# Antibody Fv variants against a Streptomyces STAS domain-containing protein

Target, the STAS domain-containing protein: MLQLISRQDDLVIASLEGEVDLFTSDEVRAAGERLLDDGCRLLILDTSPLTYIDSSGITALLALWQRLEDEHGALIMAIPDEHLRRRMGILGLDGVITVTATLHDALTRARAIGAGAVPRPRTSQTEAETA

Starting Fv, with heavy (HC) and light (LC) chains each numbered sequentially: VH: EVQLVQSGAEVKKPGASVKVSCKASGYTFTRDYMHWVRQAPGQGLEWIGYIDPLNGRTTYRRKFQGRVTMTADTSTSTVYMELSSLRSEDTAVYYCARRRIFSFYFDYWGQGTLVTVSS VL: DVQVTQSPSSLSASVGDRVTITCRSSQSASDDLLGNLLSWYLHKPGKAPQLLIYEGSTRASGVPDRFSGSGSGTDFTLTISSLQPEDFATYYCQQQKNRLFTFGQGTKVEIK

A model of the two together, with the target as the first chain:
């Protein structure tokens, strides 16, 4: 489920908790869309409490990402689980959605965007160097 | 090369309205927020509110709620602030100021517009 | 509502002096995840305000290194290590809390 952690105007930090699948992905998408409707343009998702995600969950995240892109915003996923990060890389999603290993790195990326710096997508660099 | 160019000085009578413009250039107009800040003679800076030019959403300081209206024209990259029911204490220099998305400060300011309210 | 008070309201100093201005807020300007939501501006009559410091301590581009910001929570400080003739101005701190933005009342710096 998507849970709000912190908000400052257009910047929202939320968590993905538990299972995000066929049974829950519509609710995750709807919760994310409500945040965007309320002025969120940067959504940081902490996936540390995430236990499972499938193609339905990934489709929900891509829908949120697409809307954020259309509105000049950003979606950043903090994925501390190395296996999930690798899976995102295999699926090519780290070339679309910005992925970081920690929430701290996600916040660093957000500050760079706010300051006018345009960081390179982290996921293209990290995926190539897993050895 | 970000520039914010405001309309010229205005003289108004009490009870009238004033509409100040701020034309933006040098950046993607709909990406960033536009704020309005004023300074009355002998006073400090006072924040009025802001507009999101992408969707027209506004947030106003409670003191100005009901008297201020901000609009944006994306075809001309221009933000307008209209203040109604003018009083002498509304005499001030009015500034537009840009805030980038995901930031917490005003990085570029217009040159200011003097609005004088006198009988 | 957030209330922001600067101290002192005015001061006189000589060229070369160290100047310290404080900013106190009724509500913390520090967020555990987002850092310090406080900035400092310089304002001279007839000119637009100019950003000096953002996020509590980060110097804006082109701002000389004699300007520094420090502090956390409800208490922040702007320091000018060696006052120059061009530093005559009124200085403002500004806090963001969610969608609300609040300026301090200002500190006027005059040369003796």
């Amino acid at each position: 489920m998507l849970q709000l952690i912190s908000r400052q105007d257009d910047l929202v930090i939320a968590s993905l908790e538990g299972e995000v699948d066929l049974f829950t992905s519509d609710e995750v998408r709807a919760a994310g869309e409500r945040l965007l409707d309320d002025g969120c343009r940067l959504l940081i998702l902490d996936t540390s409490p995430l236990t499972y995600i499938d193609s339905s969950g990934i489709t929900a995240l891509l829908a949120l990402w697409q809307r954020l892109e259309d509105e000049h915003g950003a979606l950043i996923m903090a994925i501390p689980d190395e296996h999930l990060r690798r899976r995102m890389g295999i699926l090519g999603l780290d070339g679309v959605i910005t992925v970081t290993a920690t929430l701290h790195d996600a916040l660093t990326r957000a500050r760079a965007i706010g300051a006018g710096a345009v960081p390179r997508p982290r996921t293209s660099q990290t995926e190539a160097e897993t050895a | 090369e970000v520039q914010l160019v405001q309309s010229g000085a205005e003289v108004k009578k009490p009870g009238a309205s004033v509409k100040v413009s701020c034309k933006a250039s040098g950046y993607t107009f709909t990406r960033d927020y536009m704020h309005w800040v004023r300074q009355a003679p002998g006073q400090g800076l006072e924040w009025i509110g802001y507009i999101d030019p992408l969707n027209g959403r506004t947030t106003y300081r409670r003191k100005f709620q009901g008297r201020v209206t901000m609009t944006a024209d994306t075809s001309t990259s221009t933000v307008y602030m209209e203040l109604s029911s003018l009083r002498s204490e509304d005499t001030a220099v009015y500034y537009c100021a840009r805030r980038r998305i995901f930031s917490f400060y005003f990085d570029y300011w217009g040159q200011g517009t003097l609005v004088t309210v006198s009988s | 509502d957030v209330q922001v008070t600067q101290s002192p309201s005015s001061l006189s100093a000589s060229v070369g002096d160290r100047v310290t201005i404080t900013c106190r807020s009724s509500q913390s300007a520090s967020d555990d995840l987002l850092g310090n939501l406080l900035s400092w501006y310089l304002h001279k009559p007839g000119k637009a305000p100019q950003l000096l410091i953002y996020e509590g301590s980060t110097r804006a581009s082109g701002v000389p290194d004699r300007f520094s910001g420090s502090g956390s929570g409800t208490d922040f400080t702007l320091t000018i290590s060696s006052l120059q003739p061009e530093d005559f101005a009124t200085y403002y701190c500004q806090q963001q809390k969610n969608r609300l933005f609040t300026f301090g009342q200002g500190t006027k710096v005059e040369i003796k």

All structures and binding outcomes here were predicted computationally, and none was measured.

## Variant 1

HC F102L, LC L34W and LC N98K were made in the starting design, the first parent. HC F102 had packed against target R41, L42, G73 and I113, and LC L34 against target Q8 and L11. LC N98 had hydrogen-bonded to target Q8 and D9.

In simulations of the complex, this variant was predicted to bind less favorably than the parent. No reliable pose emerged to explain why.

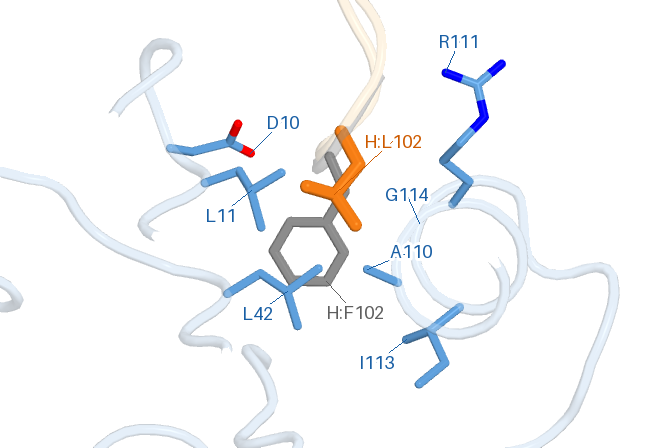
HC F102L near target D10, L42 and I113, with the old side chain gray, the new one orange and target residues blue. The close-ups each come from a single predicted structure, whose polar contacts are dashed; only those that persist from model to model count as bonds in the text.

## Variant 2

HC N55Y replaced a residue without stable target contact, and HC I101P one that lay against target R41.

Modelled with the target, the variant seemed a weaker binder, and its placement was uncertain. Proline restricts the backbone and may have distorted CDR-H3, but its effect was not isolated.

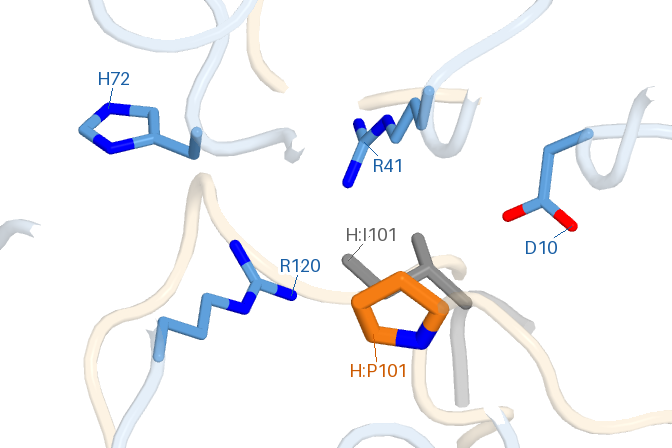
HC I101P near target D10, R41 and H72.

## Variant 3

HC D52Y, LC G35D and LC Q96Y came together. HC D52 had formed a salt bridge with target R41, while LC G35 and Q96 grazed target R111 and D9, respectively.

Predicted binding was impaired. The pose was unreliable, although losing the negative charge opposite target R41 was a plausible cost.

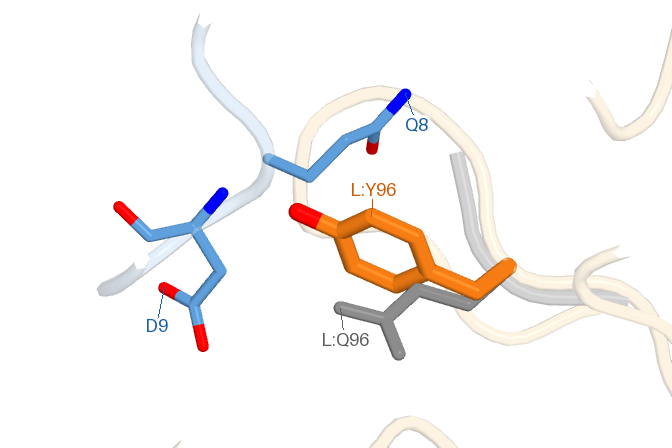
LC Q96Y beside target Q8 and D9, with the variant laid onto the parent's pose.

## Variant 4

The replacements were HC L54F, I101V and F102I. All three original residues had touched target R41, with HC L54 also reaching target E71, and HC F102 target L42, G73 and I113.

Their computed effect on binding was detrimental. Preserving hydrophobic character was apparently insufficient, but no dependable pose showed why.

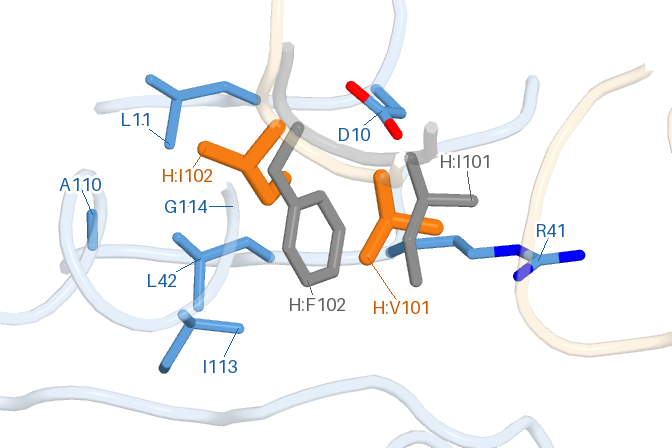
HC F102I and I101V near target R41, L42 and I113.

## Variant 5

HC T30Y, R100T and F102K were combined. HC T30 had hydrogen-bonded to target R41 and H72, HC R100 had brushed target I113, G114 and G116, and HC F102 had covered the patch around target L42.

Predicted affinity was lower than the parent's, and the model found no convincing placement. Lysine may have suited that largely nonpolar patch poorly.

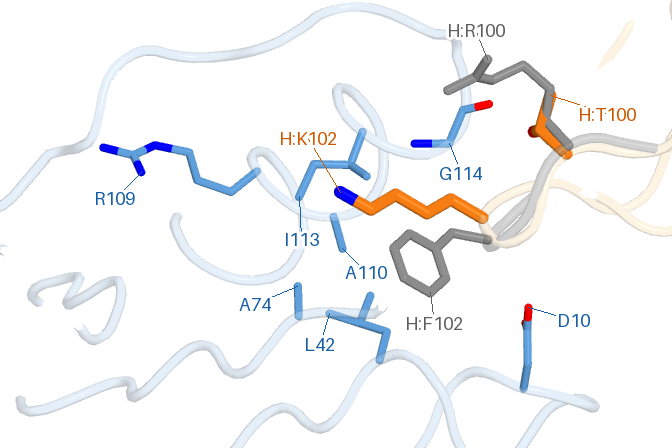
HC F102K and R100T near target L42, I113 and G114, with the variant laid onto the parent's pose.

## Variant 6

HC I101L and LC L34I were made, still on the starting design. HC I101 in CDR-H3 had contacted target R41, and LC L34 in CDR-L1 had packed against target Q8 and L11.

In simulations, this variant was predicted to bind far more favorably, and it became the parent. HC L101 reached target H72 as well as R41. LC I34 added target I13 and kept its backbone hydrogen bond to target R111, while HC R31 lost its own to target R41. Leucine and isoleucine differ only in branching, so better shape matching was a likely reason, though neither replacement could be credited alone.

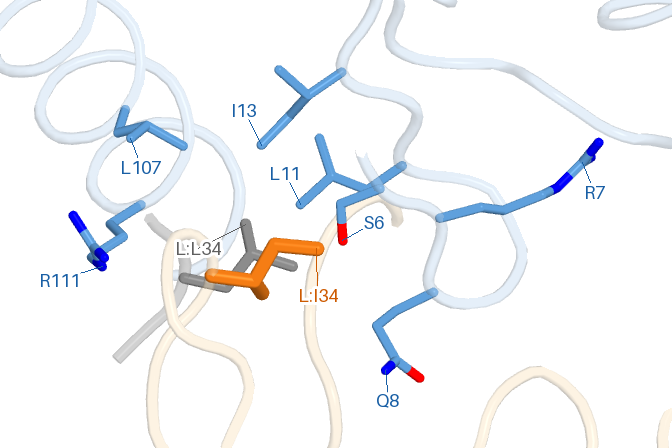
LC L34I among target Q8, L11, I13 and R111.

## Variant 7

HC F102I was paired with LC L33F. HC F102 had rested on target R41, L42, G73 and I113, and LC L33 on the hydrophobic target residues I13, L103 and L107.

The modelled variant appeared to be a weaker binder than its parent. The pose shifted: HC I102 kept target L42 but left R41, G73 and I113, while LC F33 traded target L103 for I5 and S6. LC D31 lost its hydrogen bond to target S6. The new shapes may have unsettled the fit of neighboring residues.

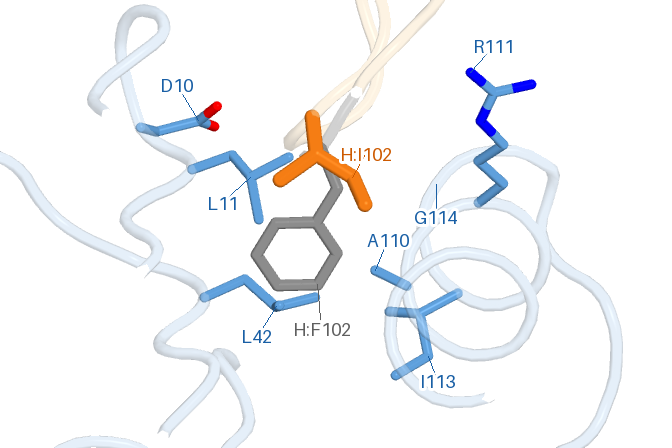
HC F102I near target D10, L11, L42 and A110.

## Variant 8

LC L33W enlarged the residue facing target I13, L103 and L107, while LC Y54A trimmed a framework residue that skimmed target A115.

In terms of predicted binding, the variant was impaired. LC W33 added target I5 but lost the backbone hydrogen bond to target R111, and LC A54 made no lasting contact. LC I34 also left target I13, suggesting that the bulky indole displaced CDR-L1.

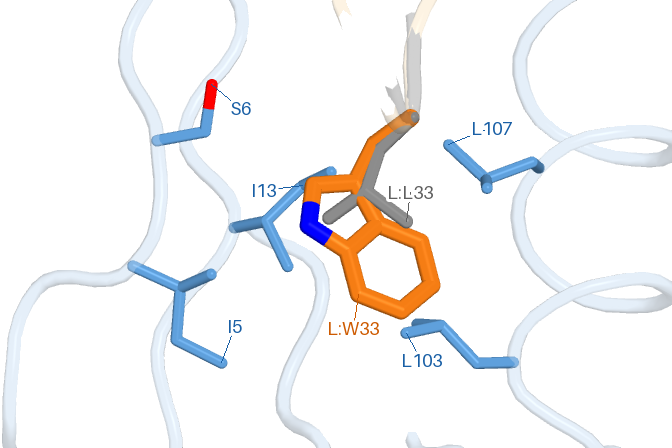
LC L33W among target I5, I13, L103 and L107.

## Variant 9

HC R99H and S103A altered CDR-H3. HC R99 had formed a salt bridge with target D9, and HC S103 had only grazed target G114.

The predicted effect on binding was strongly detrimental. Neither new residue held a contact, and HC Y50 lost its hydrogen bond to target D9, although LC Q96 and R99 gained bonds there. Histidine, shorter and mostly neutral, probably could not stand in for arginine at this acidic loop.

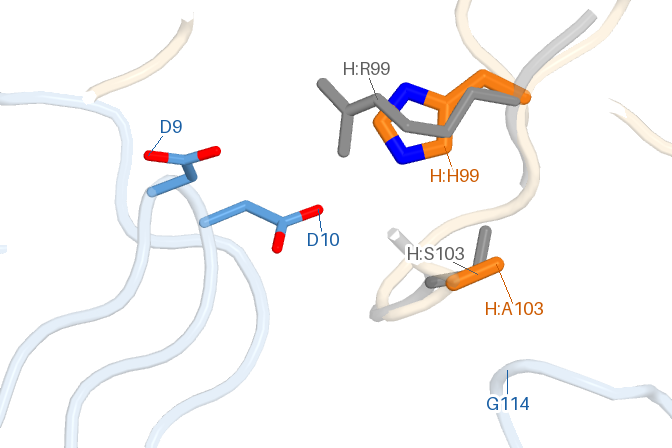
HC R99H and S103A with target D9, D10 and G114.

## Variant 10

HC F102L removed the ring lying against target R41, L42, G73 and I113, and LC L37S shortened a side chain resting on target Q8.

Computed affinity seemed lower than the parent's. HC L102 retained target L42 and I113 and the backbone hydrogen bond to target D10, but left target R41 and G73. LC S37 scarcely reached target Q8. Poorer packing at either site could have been responsible.

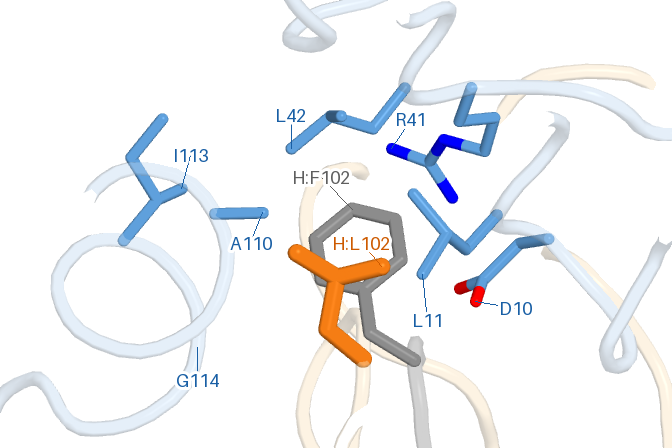
HC F102L near target D10, R41, L42 and I113.

## Variant 11

LC Q96Y and R99Y altered CDR-L3. LC Q96 had lightly touched target Q8 and D9. LC R99 had formed salt bridges with target D9 and D38, despite lying near the positive target R7.

The variant was predicted to bind less favorably than the parent. Both tyrosines packed against target D9, and LC Y96 hydrogen-bonded to its backbone. These neutral contacts probably did not repay the lost salt bridges.

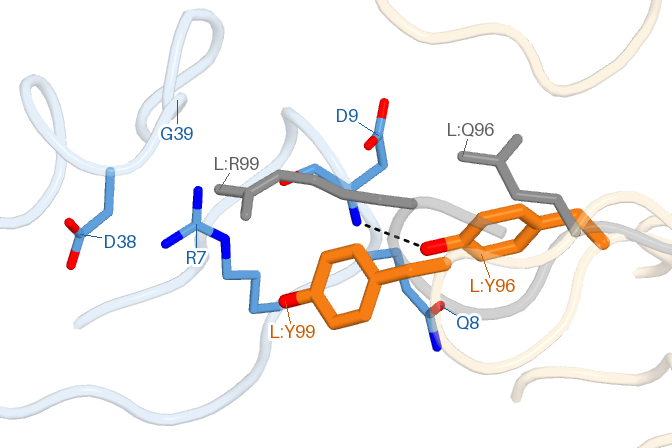
LC R99Y and Q96Y near target R7, D9 and D38.

## Variant 12

HC S103F, LC K97L and LC F101V were combined. HC S103 and LC K97 had made glancing contact with target G114 and Q8, respectively, while LC F101 had no consistent partner.

Modelled in the complex, the variant seemed a stronger binder, and it became the parent. HC F103 lay against R111, G114 and A115 on a target helix. The pose shifted, bringing HC L101 onto target L42 and moving HC F102 from target R41, G73 and I113 toward L11. The small glycine and alanine plausibly left room for a ring to lie flat. Neither LC replacement gained contacts, but indirect contributions could not be excluded.

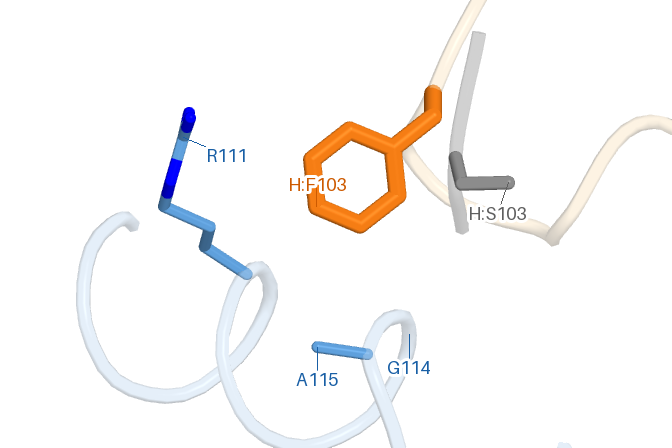
HC S103F beside target R111, G114 and A115.

## Variant 13

HC R100F and LC R99F exchanged arginines for rings. HC R100 had skimmed target G114 and A115, while LC R99 had held target D38 by a salt bridge and a hydrogen bond to its backbone.

Binding was predicted to be severely impaired. HC F100 touched target V118 and LC F99 contacted target D9, but the bonds from LC position 99 to target D38 disappeared. HC R99 and Y50 also lost their bonds to target D9. Disruption of this polar network was the likely cost.

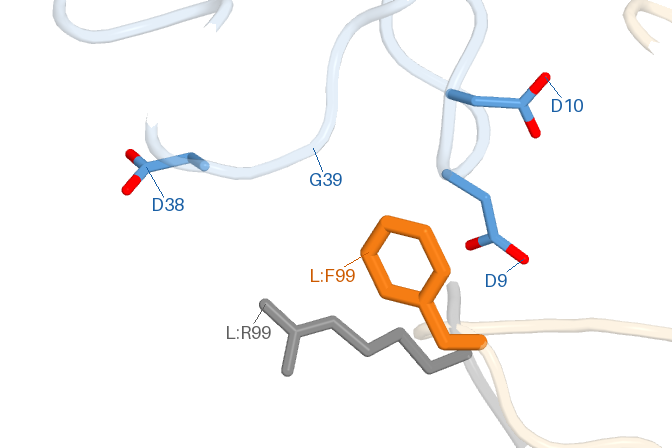
LC R99F near target D9 and D38, with the parent laid onto the new pose.

## Variant 14

HC Y33N accompanied the reversion HC F103S. HC Y33 had packed against target D10, and HC F103 against target R111, G114 and A115.

The effect on modelled binding was highly unfavorable. HC N33 hardly reached target D10, and HC S103 kept only target G114. HC F102 returned to target R41 and I113, and HC L101 left target L42. Lost aromatic packing probably mattered, though the two replacements were not separated.

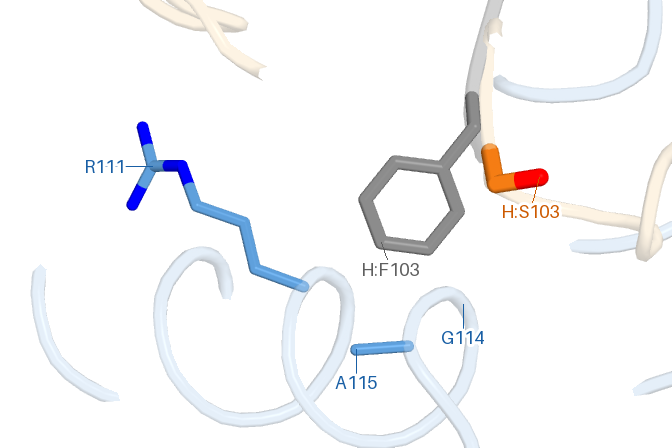
HC F103S beside target R111, G114 and A115.

## Final design

Variant 12 was best overall and was predicted to bind far better than the start. It carried HC I101L and S103F with LC L34I, K97L and F101V.

Final sequence: VH: EVQLVQSGAEVKKPGASVKVSCKASGYTFTRDYMHWVRQAPGQGLEWIGYIDPLNGRTTYRRKFQGRVTMTADTSTSTVYMELSSLRSEDTAVYYCARRRLFFFYFDYWGQGTLVTVSS VL: DVQVTQSPSSLSASVGDRVTITCRSSQSASDDLIGNLLSWYLHKPGKAPQLLIYEGSTRASGVPDRFSGSGSGTDFTLTISSLQPEDFATYYCQQQLNRLVTFGQGTKVEIK

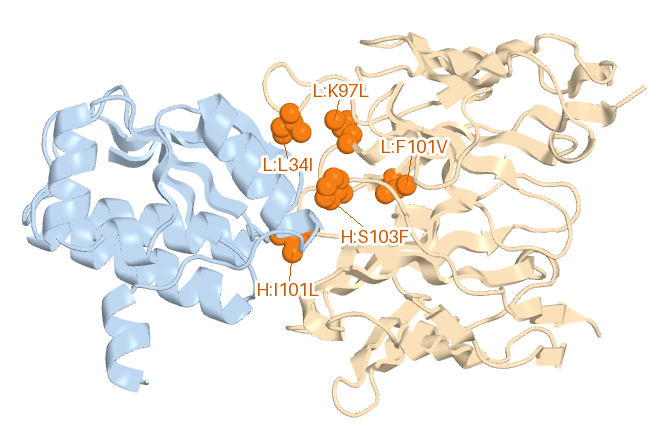
The final complex, with the target pale blue, the binder pale orange and side chains differing from the start as orange spheres.

## What the predictions favored

Replacements always came in groups, so preferences at single positions remained inferences. The predictions favored complementary charges: arginine at HC 99 for target D9 and D10, arginine at LC 99 for target D38, and aspartate at HC 52 for target R41. Tyrosines at HC 33 and 50 supported the same acidic loop as HC R99.

They also favored closely fitted hydrophobic side chains. In CDR-H3, that meant leucine at HC 101 and phenylalanines at HC 102 and 103, covering target L11, L42 and the helix from A110 to A115. In CDR-L1, aliphatic LC L33, I34 and L37 suited target Q8, L11, I13 and L103.

The changes to avoid, each seen only in variants predicted to be weaker, included replacing either R99, putting an aromatic ring at LC 33, and removing the ring at HC 33, 102 or 103.